# Side-chain swaps in a minibinder against an XRE family regulator

How does a helix fit a surface where carboxylates sit among aromatic rings and cysteines? Covering acidic groups costs them their water and calls for polar partners, while the rings and sulfurs invite close packing. This site, on an XRE family transcriptional regulator from Rhodospirillales, posed that problem.

Target sequence: MTDRYIYHRDEFENDCIFFISEDLYEARTEKRLSLREVSYATGVPLEQIDLLECCPKEIDFRIIVKLLDFYQIRLNLGRDFFPDLPQDCLKKYFQP

Starting 88-residue binder: SDQVQRIIERLEAVQDIVSPDEKTARIEEIIAEAPIPEEQKEKVREQLARAAELSGEEREHDFRRVENRILYEAEKSVRRNLYQQLQQ

Predicted complex (target, then binder):
């Protein structure tokens, strides 16, 4: 249990960082914005935006939230964070 | 792991290459030899081709994206291989 828990946490974290990194890059390039333009608009240092779009090993989630807010990207914490819960239980919390 | 460390060393050797064509060719060799599933190799190759068409700071940014994606995919594959070996 401990080995599987550590394994899944590391892989899950890395996958989350990769997908967030891809979404940030795609949002910026779809809007045809430069790194400098996003930096000016958000107050986030350019080098941190650059790093976040390059699948970094470590992240600052507070900076990610600022960028997601700027791009109007919604962060949905859905079923994929609770794989052990029955689907009926999740419907109770995520459907009328 | 030794495979990921070798990739790091090869990518470090590429950093000083000025010609985009030479840099692309060296990175393509790294992708081909990396322990990455073939479907992911194709996605990285497409990303590399798009990066090579850019210039200036945008090209450098997108090359860094390619380099770090190679490491991400390689580390993931090596980790999954290790777990498969331990279950046998």
């Amino acid at each position: 249990m401990t080995d599987r828990y550590i394994y899944h946490r590391d892989e899950f974290e890395n996958d989350c960082i990769f997908f967030i990194s891809e979404d940030l890059y795609e949002a910026r390039t779809e809007k045809r914005l430069s790194l400098r333009e996003v930096s000016y608009a958000t107050g986030v240092p350019l080098e941190q935006i650059d790093l976040l779009e390059c699948c970094p090993k470590e992240i600052d989630f507070r900076i990610i939230v600022k960028l997601l807010d700027f791009y109007q990207i919604r962060l949905n914490l859905g079923r994929d964070f609770f794989p052990d819960l029955p689907q009926d239980c999740l419907k109770k919390y995520f459907q009328p | 792991s030794d495979q990921v460390q070798r990739i790091i060393e090869r990518l470090e050797a590429v950093q000083d290459i000025v010609s985009p064509d030479e840099k692309t060719a060296r990175i393509e060799e790294i992708i081909a030899e990396a322990p990455i599933p073939e479907e992911q190799k194709e996605k990285v190759r497409e990303q590399l081709a798009r990066a090579a068409e850019l210039s200036g700071e945008e090209r450098e940014h997108d090359f860094r994206r390619v380099e770090n994606r190679i490491l991400y995919e390689a580390e993931k594959s090596v980790r999954r291989n290790l777990y498969q070996q331990l279950q046998q």

All structures and binding outcomes here were computed, and none came from an experiment. The binder met the target through its fourth helix, where every swap lay.

## Step 1: Tyrosine in place of Arg64, tryptophan in place of Lys76

Binder Arg64 and Lys76 formed salt bridges with target Asp50 and Asp15, respectively. Predicted affinity was far lower with the swaps, and the starting design remained the running best. No reliable pose emerged. Lost charge pairing or added bulk could have been responsible, at either position.

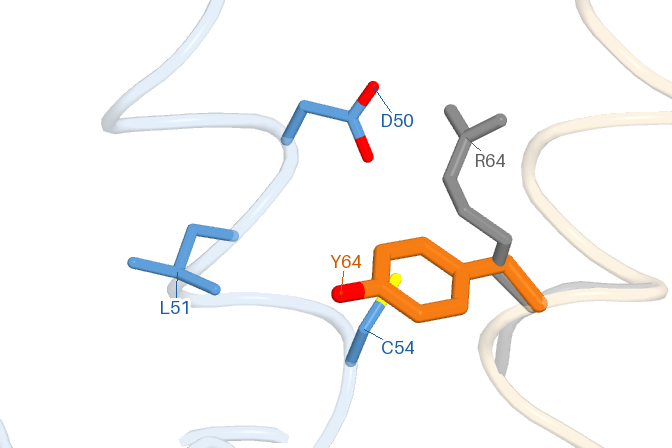
Tyrosine in place of Arg64, overlaid on the earlier pose near target Asp50 and Cys54, with the old side chain gray, the new one orange and target residues blue. The close-ups each come from a single predicted structure, whose polar contacts are dashed; the text follows the consensus of the predictions, so the two can differ.

## Step 2: Arginine in place of Lys76, lysine in place of Tyr83

Binder Lys76 paired with target Asp15, and Tyr83 rested against target Tyr7. The modelled interaction was about as strong as before, so neither swap was kept. Arg76 preserved the salt bridge, Lys83 found no lasting partner, and binder His61 gained a hydrogen bond to target Arg28. The ring at 83 seemed dispensable.

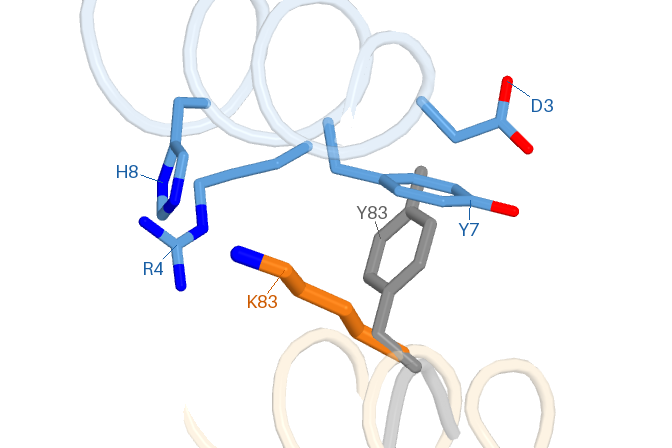
Lysine in place of Tyr83, near target Tyr7 and His8.

## Step 3: Glutamate in place of Arg65

Binder Arg65 paired with target Glu22, lay against Tyr25, Glu53 and Cys54, and hydrogen-bonded to the Glu53 backbone. The swap was expected to reduce affinity sharply and was dropped. The binder could not be placed with confidence, plausibly because the target's glutamates repelled the new carboxylate.

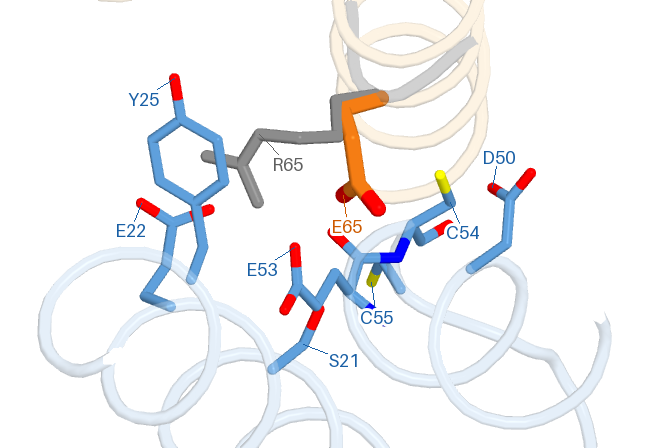
Glutamate in place of Arg65, overlaid on the earlier pose near target Glu22, Tyr25 and Glu53.

## Step 4: Methionine in place of Arg64

Binder Arg64 offered its positive charge to target Asp50. With methionine the modelled interaction got weaker, and arginine stayed. Met64 leaned on target Cys54, but that nonpolar contact apparently did not repay the lost salt bridge.

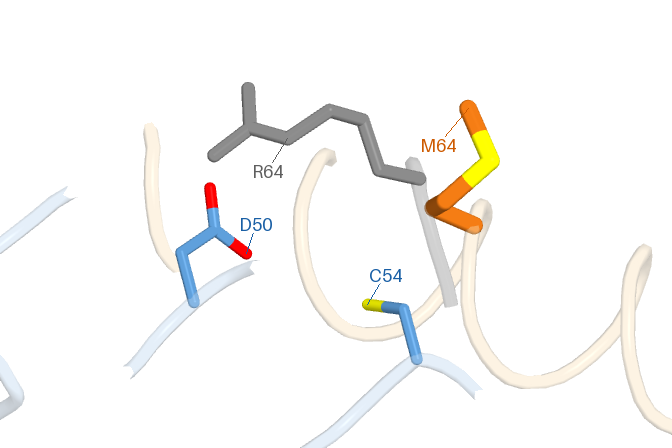
Methionine in place of Arg64, near target Asp50 and Cys54.

## Step 5: Tryptophan in place of Glu57

Binder Glu57 formed a salt bridge with target Arg36. The swap was predicted to destabilize the complex and was set aside. Trp57 met target Leu35 in a shifted pose. Contacts appeared with target Arg4, Tyr7 and Cys55, but binder Lys76 lost its bridge to target Asp15, and Arg65 its packing against target Glu53. The lost charge pairs probably outweighed the new packing.

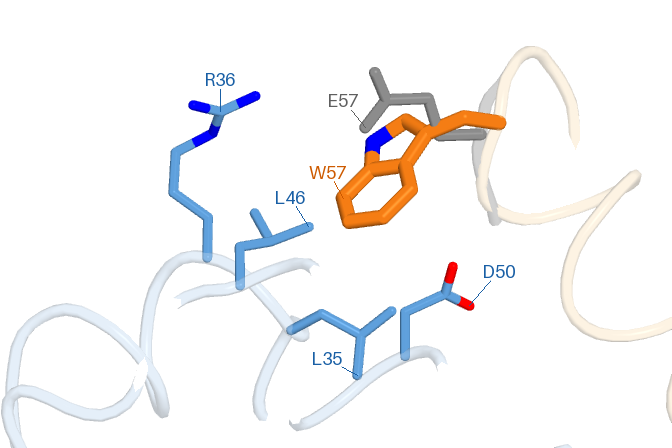
Tryptophan in place of Glu57, near target Leu35 and Arg36, with the old binder overlaid on the new pose.

## Step 6: Histidine in place of Arg69

Binder Arg69 lay against target Phe18. Predicted affinity was higher with histidine, and this variant became the running best. His69 touched the same residue while the pose shifted. A compact, mostly neutral ring may have suited phenylalanine better, though the contacts alone did not explain the gain.

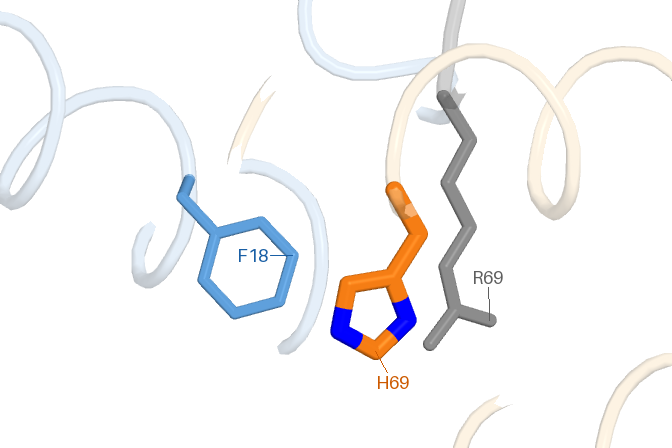
Histidine in place of Arg69, beside target Phe18.

## Step 7: Isoleucine in place of Tyr72

Binder Tyr72 covered target Asp15 and Phe18 and hydrogen-bonded to the aspartate. By the model, the variant was much less likely to bind, so tyrosine stayed. The pose moved, and Ile72 touched target Cys55 instead. Isoleucine presumably lacked the reach and the hydroxyl to serve tyrosine's partners.

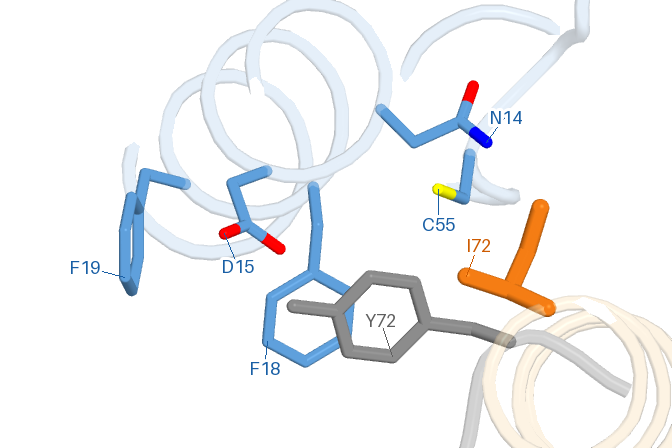
Isoleucine in place of Tyr72, near target Asp15, Phe18 and Cys55.

## Step 8: Glutamine in place of Tyr83, asparagine in place of Gln87

In the running best, binder Tyr83 rested on target His8, while Gln87 had no steady partner. Together the swaps were expected to enhance affinity, and both were carried forward. Gln83 lay against target Tyr5 and Ile6 and hydrogen-bonded to the Ile6 backbone, and Asn87 touched target Arg4. Amides likely suited this loop's exposed backbone, but neither swap could be credited alone.

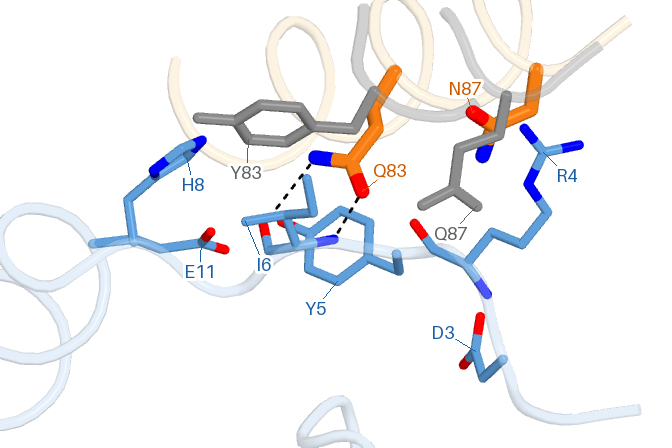
Glutamine in place of Tyr83 and asparagine in place of Gln87, near target Arg4, Tyr5, Ile6 and His8.

## Step 9: Methionine in place of Arg65, isoleucine in place of Tyr72

Binder Arg65 linked target Glu22 and the Glu53 backbone, and Tyr72 engaged target Asp15 and Phe18. Predicted affinity fell steeply, and the pair was discarded. No dependable pose was found. Ile72 had caused a large predicted loss by itself, so methionine's share was unclear.

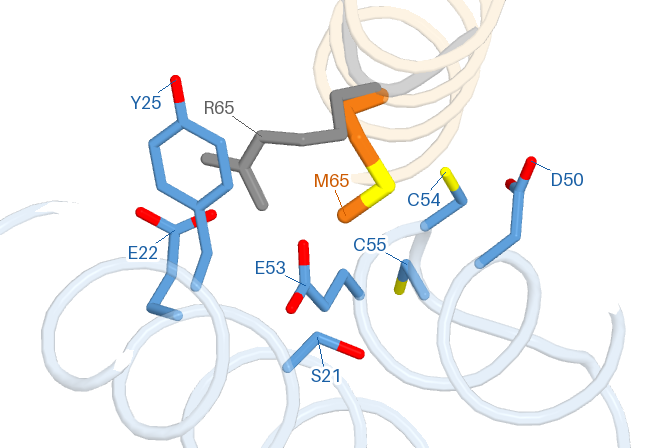
Methionine in place of Arg65, overlaid on the earlier pose near target Glu22, Tyr25 and Glu53.

## Step 10: Alanine in place of His61

Binder His61 nestled against target Leu35, Asp50 and Glu53, hydrogen-bonding to both acids. The modelled interaction became far weaker, and histidine was retained. The variant had no well-defined pose. A methyl group probably left the space unfilled and the carboxylates unsatisfied.

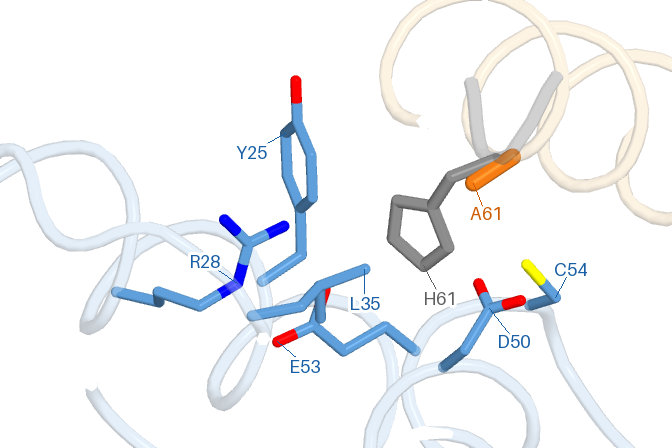
Alanine in place of His61, near target Leu35, Asp50 and Glu53.

## Step 11: Tryptophan in place of Arg65

Binder Arg65 combined its bridge to target Glu22 with packing against Tyr25, Glu53 and Cys54. Tryptophan was predicted to destabilize the complex greatly and was not kept. It held target Tyr25, Cys54 and the Glu53 backbone bond, but lost Glu22. The pose shifted, adding contacts with target Tyr25 and Ser34 and breaking others with Asp10 and Tyr5. As with glutamate, the missing positive charge seemed the likeliest cause.

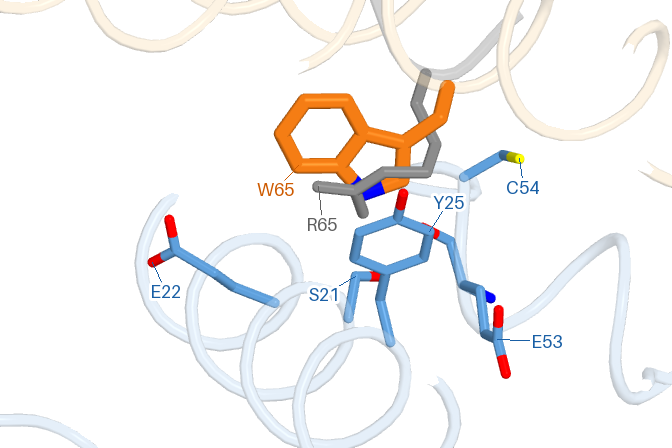
Tryptophan in place of Arg65, near target Glu22, Tyr25, Glu53 and Cys54.

## Step 12: Asparagine in place of His61, valine in place of Lys76

Binder His61 hydrogen-bonded to target Asp50 and Glu53, and Lys76 paired with target Asp15. Binding became far less likely, by the model, and the running best stood. No trustworthy pose resulted. Asparagine may have been too short to replace histidine, and valine carried no charge, but their effects could not be separated.

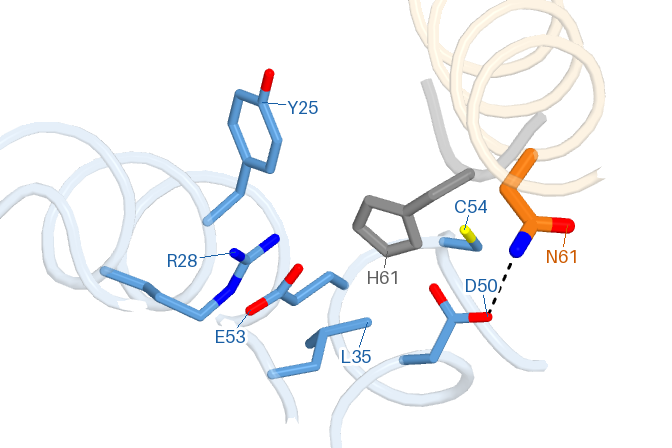
Asparagine in place of His61, near target Leu35, Asp50 and Glu53.

## Step 13: Glutamine in place of Tyr72, arginine in place of Asn87

Binder Tyr72 sat on target Asp15 and Phe18, and Asn87 on target Arg4. Predicted affinity was much lower, so both swaps were dropped. In a shifted pose, Gln72 hydrogen-bonded to the target's Cys55 backbone, Arg87 found no steady partner, and Gln83 left target Tyr5. Losing the ring may have mattered, as may repulsion between the arginines.

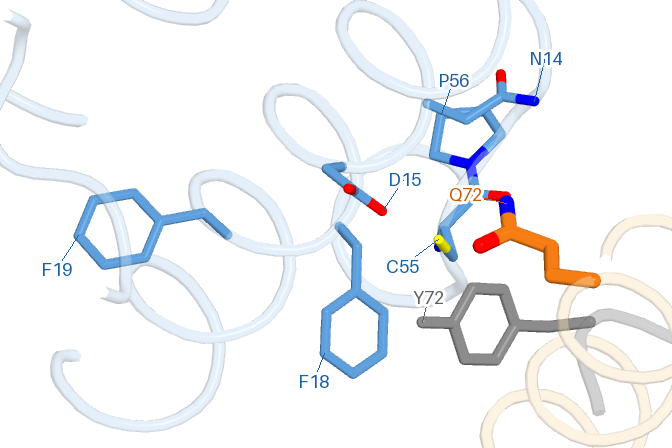
Glutamine in place of Tyr72, near target Asp15, Phe18 and Cys55.

## Step 14: Valine in place of His69, isoleucine in place of Tyr72

Binder His69 and Tyr72 both touched target Phe18, and the tyrosine also bonded to target Asp15. The pair was expected to reduce affinity greatly and was rejected. Val69 still reached Phe18, while Ile72 again turned to target Cys55. Losing tyrosine could have sufficed, leaving valine's effect unknown.

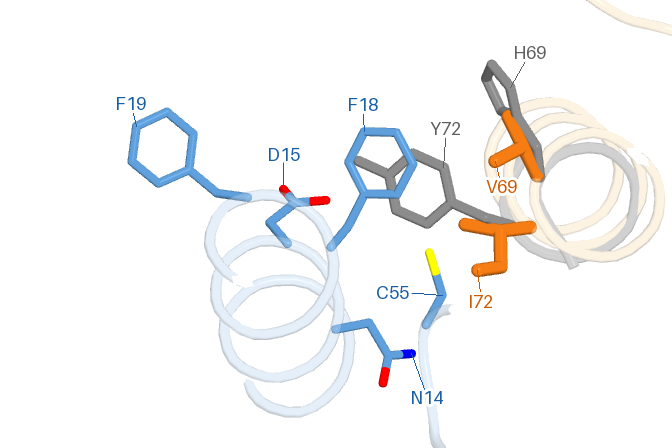
Valine in place of His69 and isoleucine in place of Tyr72, near target Asp15, Phe18 and Cys55.

## Step 15: Histidine in place of Arg80, tryptophan in place of Asn87

Binder Arg80 at this point paired with target Asp84, and Asn87 touched target Arg4. Predicted affinity was essentially unchanged, and the running best stayed. His80 met target Tyr5, Trp87 covered target Arg4 and Ile6, and binder Arg79 gained a bridge to target Glu11. Gains and losses may simply have balanced.

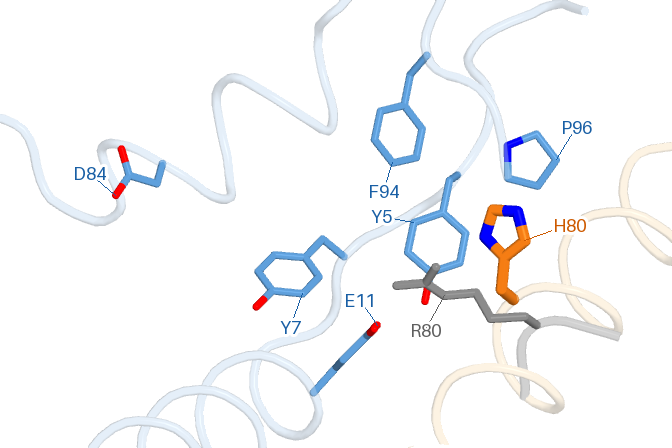
Histidine in place of Arg80, near target Tyr5, Glu11 and Asp84.

## Step 16: Asparagine in place of Asp62, glycine in place of Asn68

Binder Asp62 touched and hydrogen-bonded to target Tyr25, and Asn68 bonded to the target's Cys54 backbone. The swaps were predicted to stabilize the complex, and both were kept. Asn62 preserved the Tyr25 contacts, while Gly68 only grazed target Cys54 and Cys55. Binder Arg64 and Tyr72 now reached those cysteines, and Glu58 paired with target Arg28, though Arg79 lost its bridge to target Asp10. Less negative charge or a closer approach at glycine may have helped, but neither was tested alone.

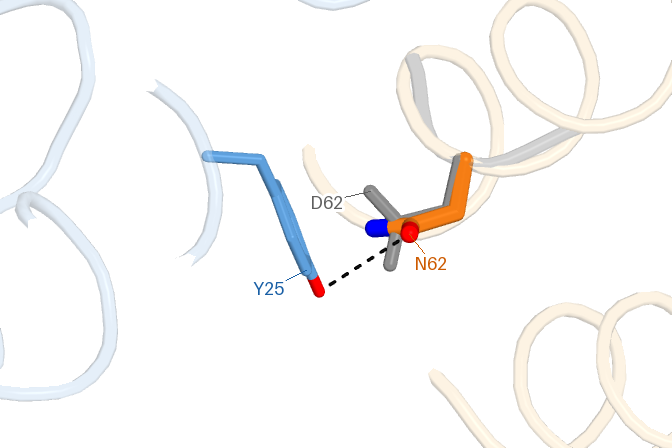
Asparagine in place of Asp62, beside target Tyr25.

## The resulting design and what the target wanted

The overall best came from step 16 and carried Asn62, Gly68, His69, Gln83 and Asn87. Its interface was confidently modelled, and its predicted affinity was far higher than the starting design's.

Final sequence: SDQVQRIIERLEAVQDIVSPDEKTARIEEIIAEAPIPEEQKEKVREQLARAAELSGEEREHNFRRVEGHILYEAEKSVRRNLQQQLNQ

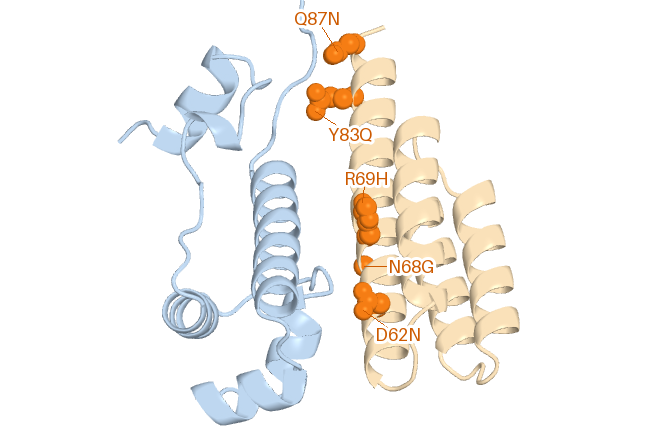
The whole final complex, with the target pale blue, the binder pale orange and side chains that differ from the start as orange spheres.

The predictions favored a helix anchored by His61, Arg65 and Tyr72, each combining packing with polar bonds. Histidine served target Asp50 and Glu53, arginine's long, positive side chain reached target Glu22, and tyrosine's ring and hydroxyl matched target Phe18 and Asp15. Around these, they favored an acid at binder position 57 facing target Arg36 and arginine at 64 facing target Asp50. Lysine or arginine appeared to suit 76, although that position was never changed alone.

The predictions also preferred histidine to arginine at 69 and, as pairs, asparagine at 62 with glycine at 68, and amides at 83 and 87 along the target's N-terminal loop. They disfavored trading the salt bridges at 57, 64 or 65 for nonpolar packing, putting an acid at 65, shrinking His61 or removing the ring of Tyr72.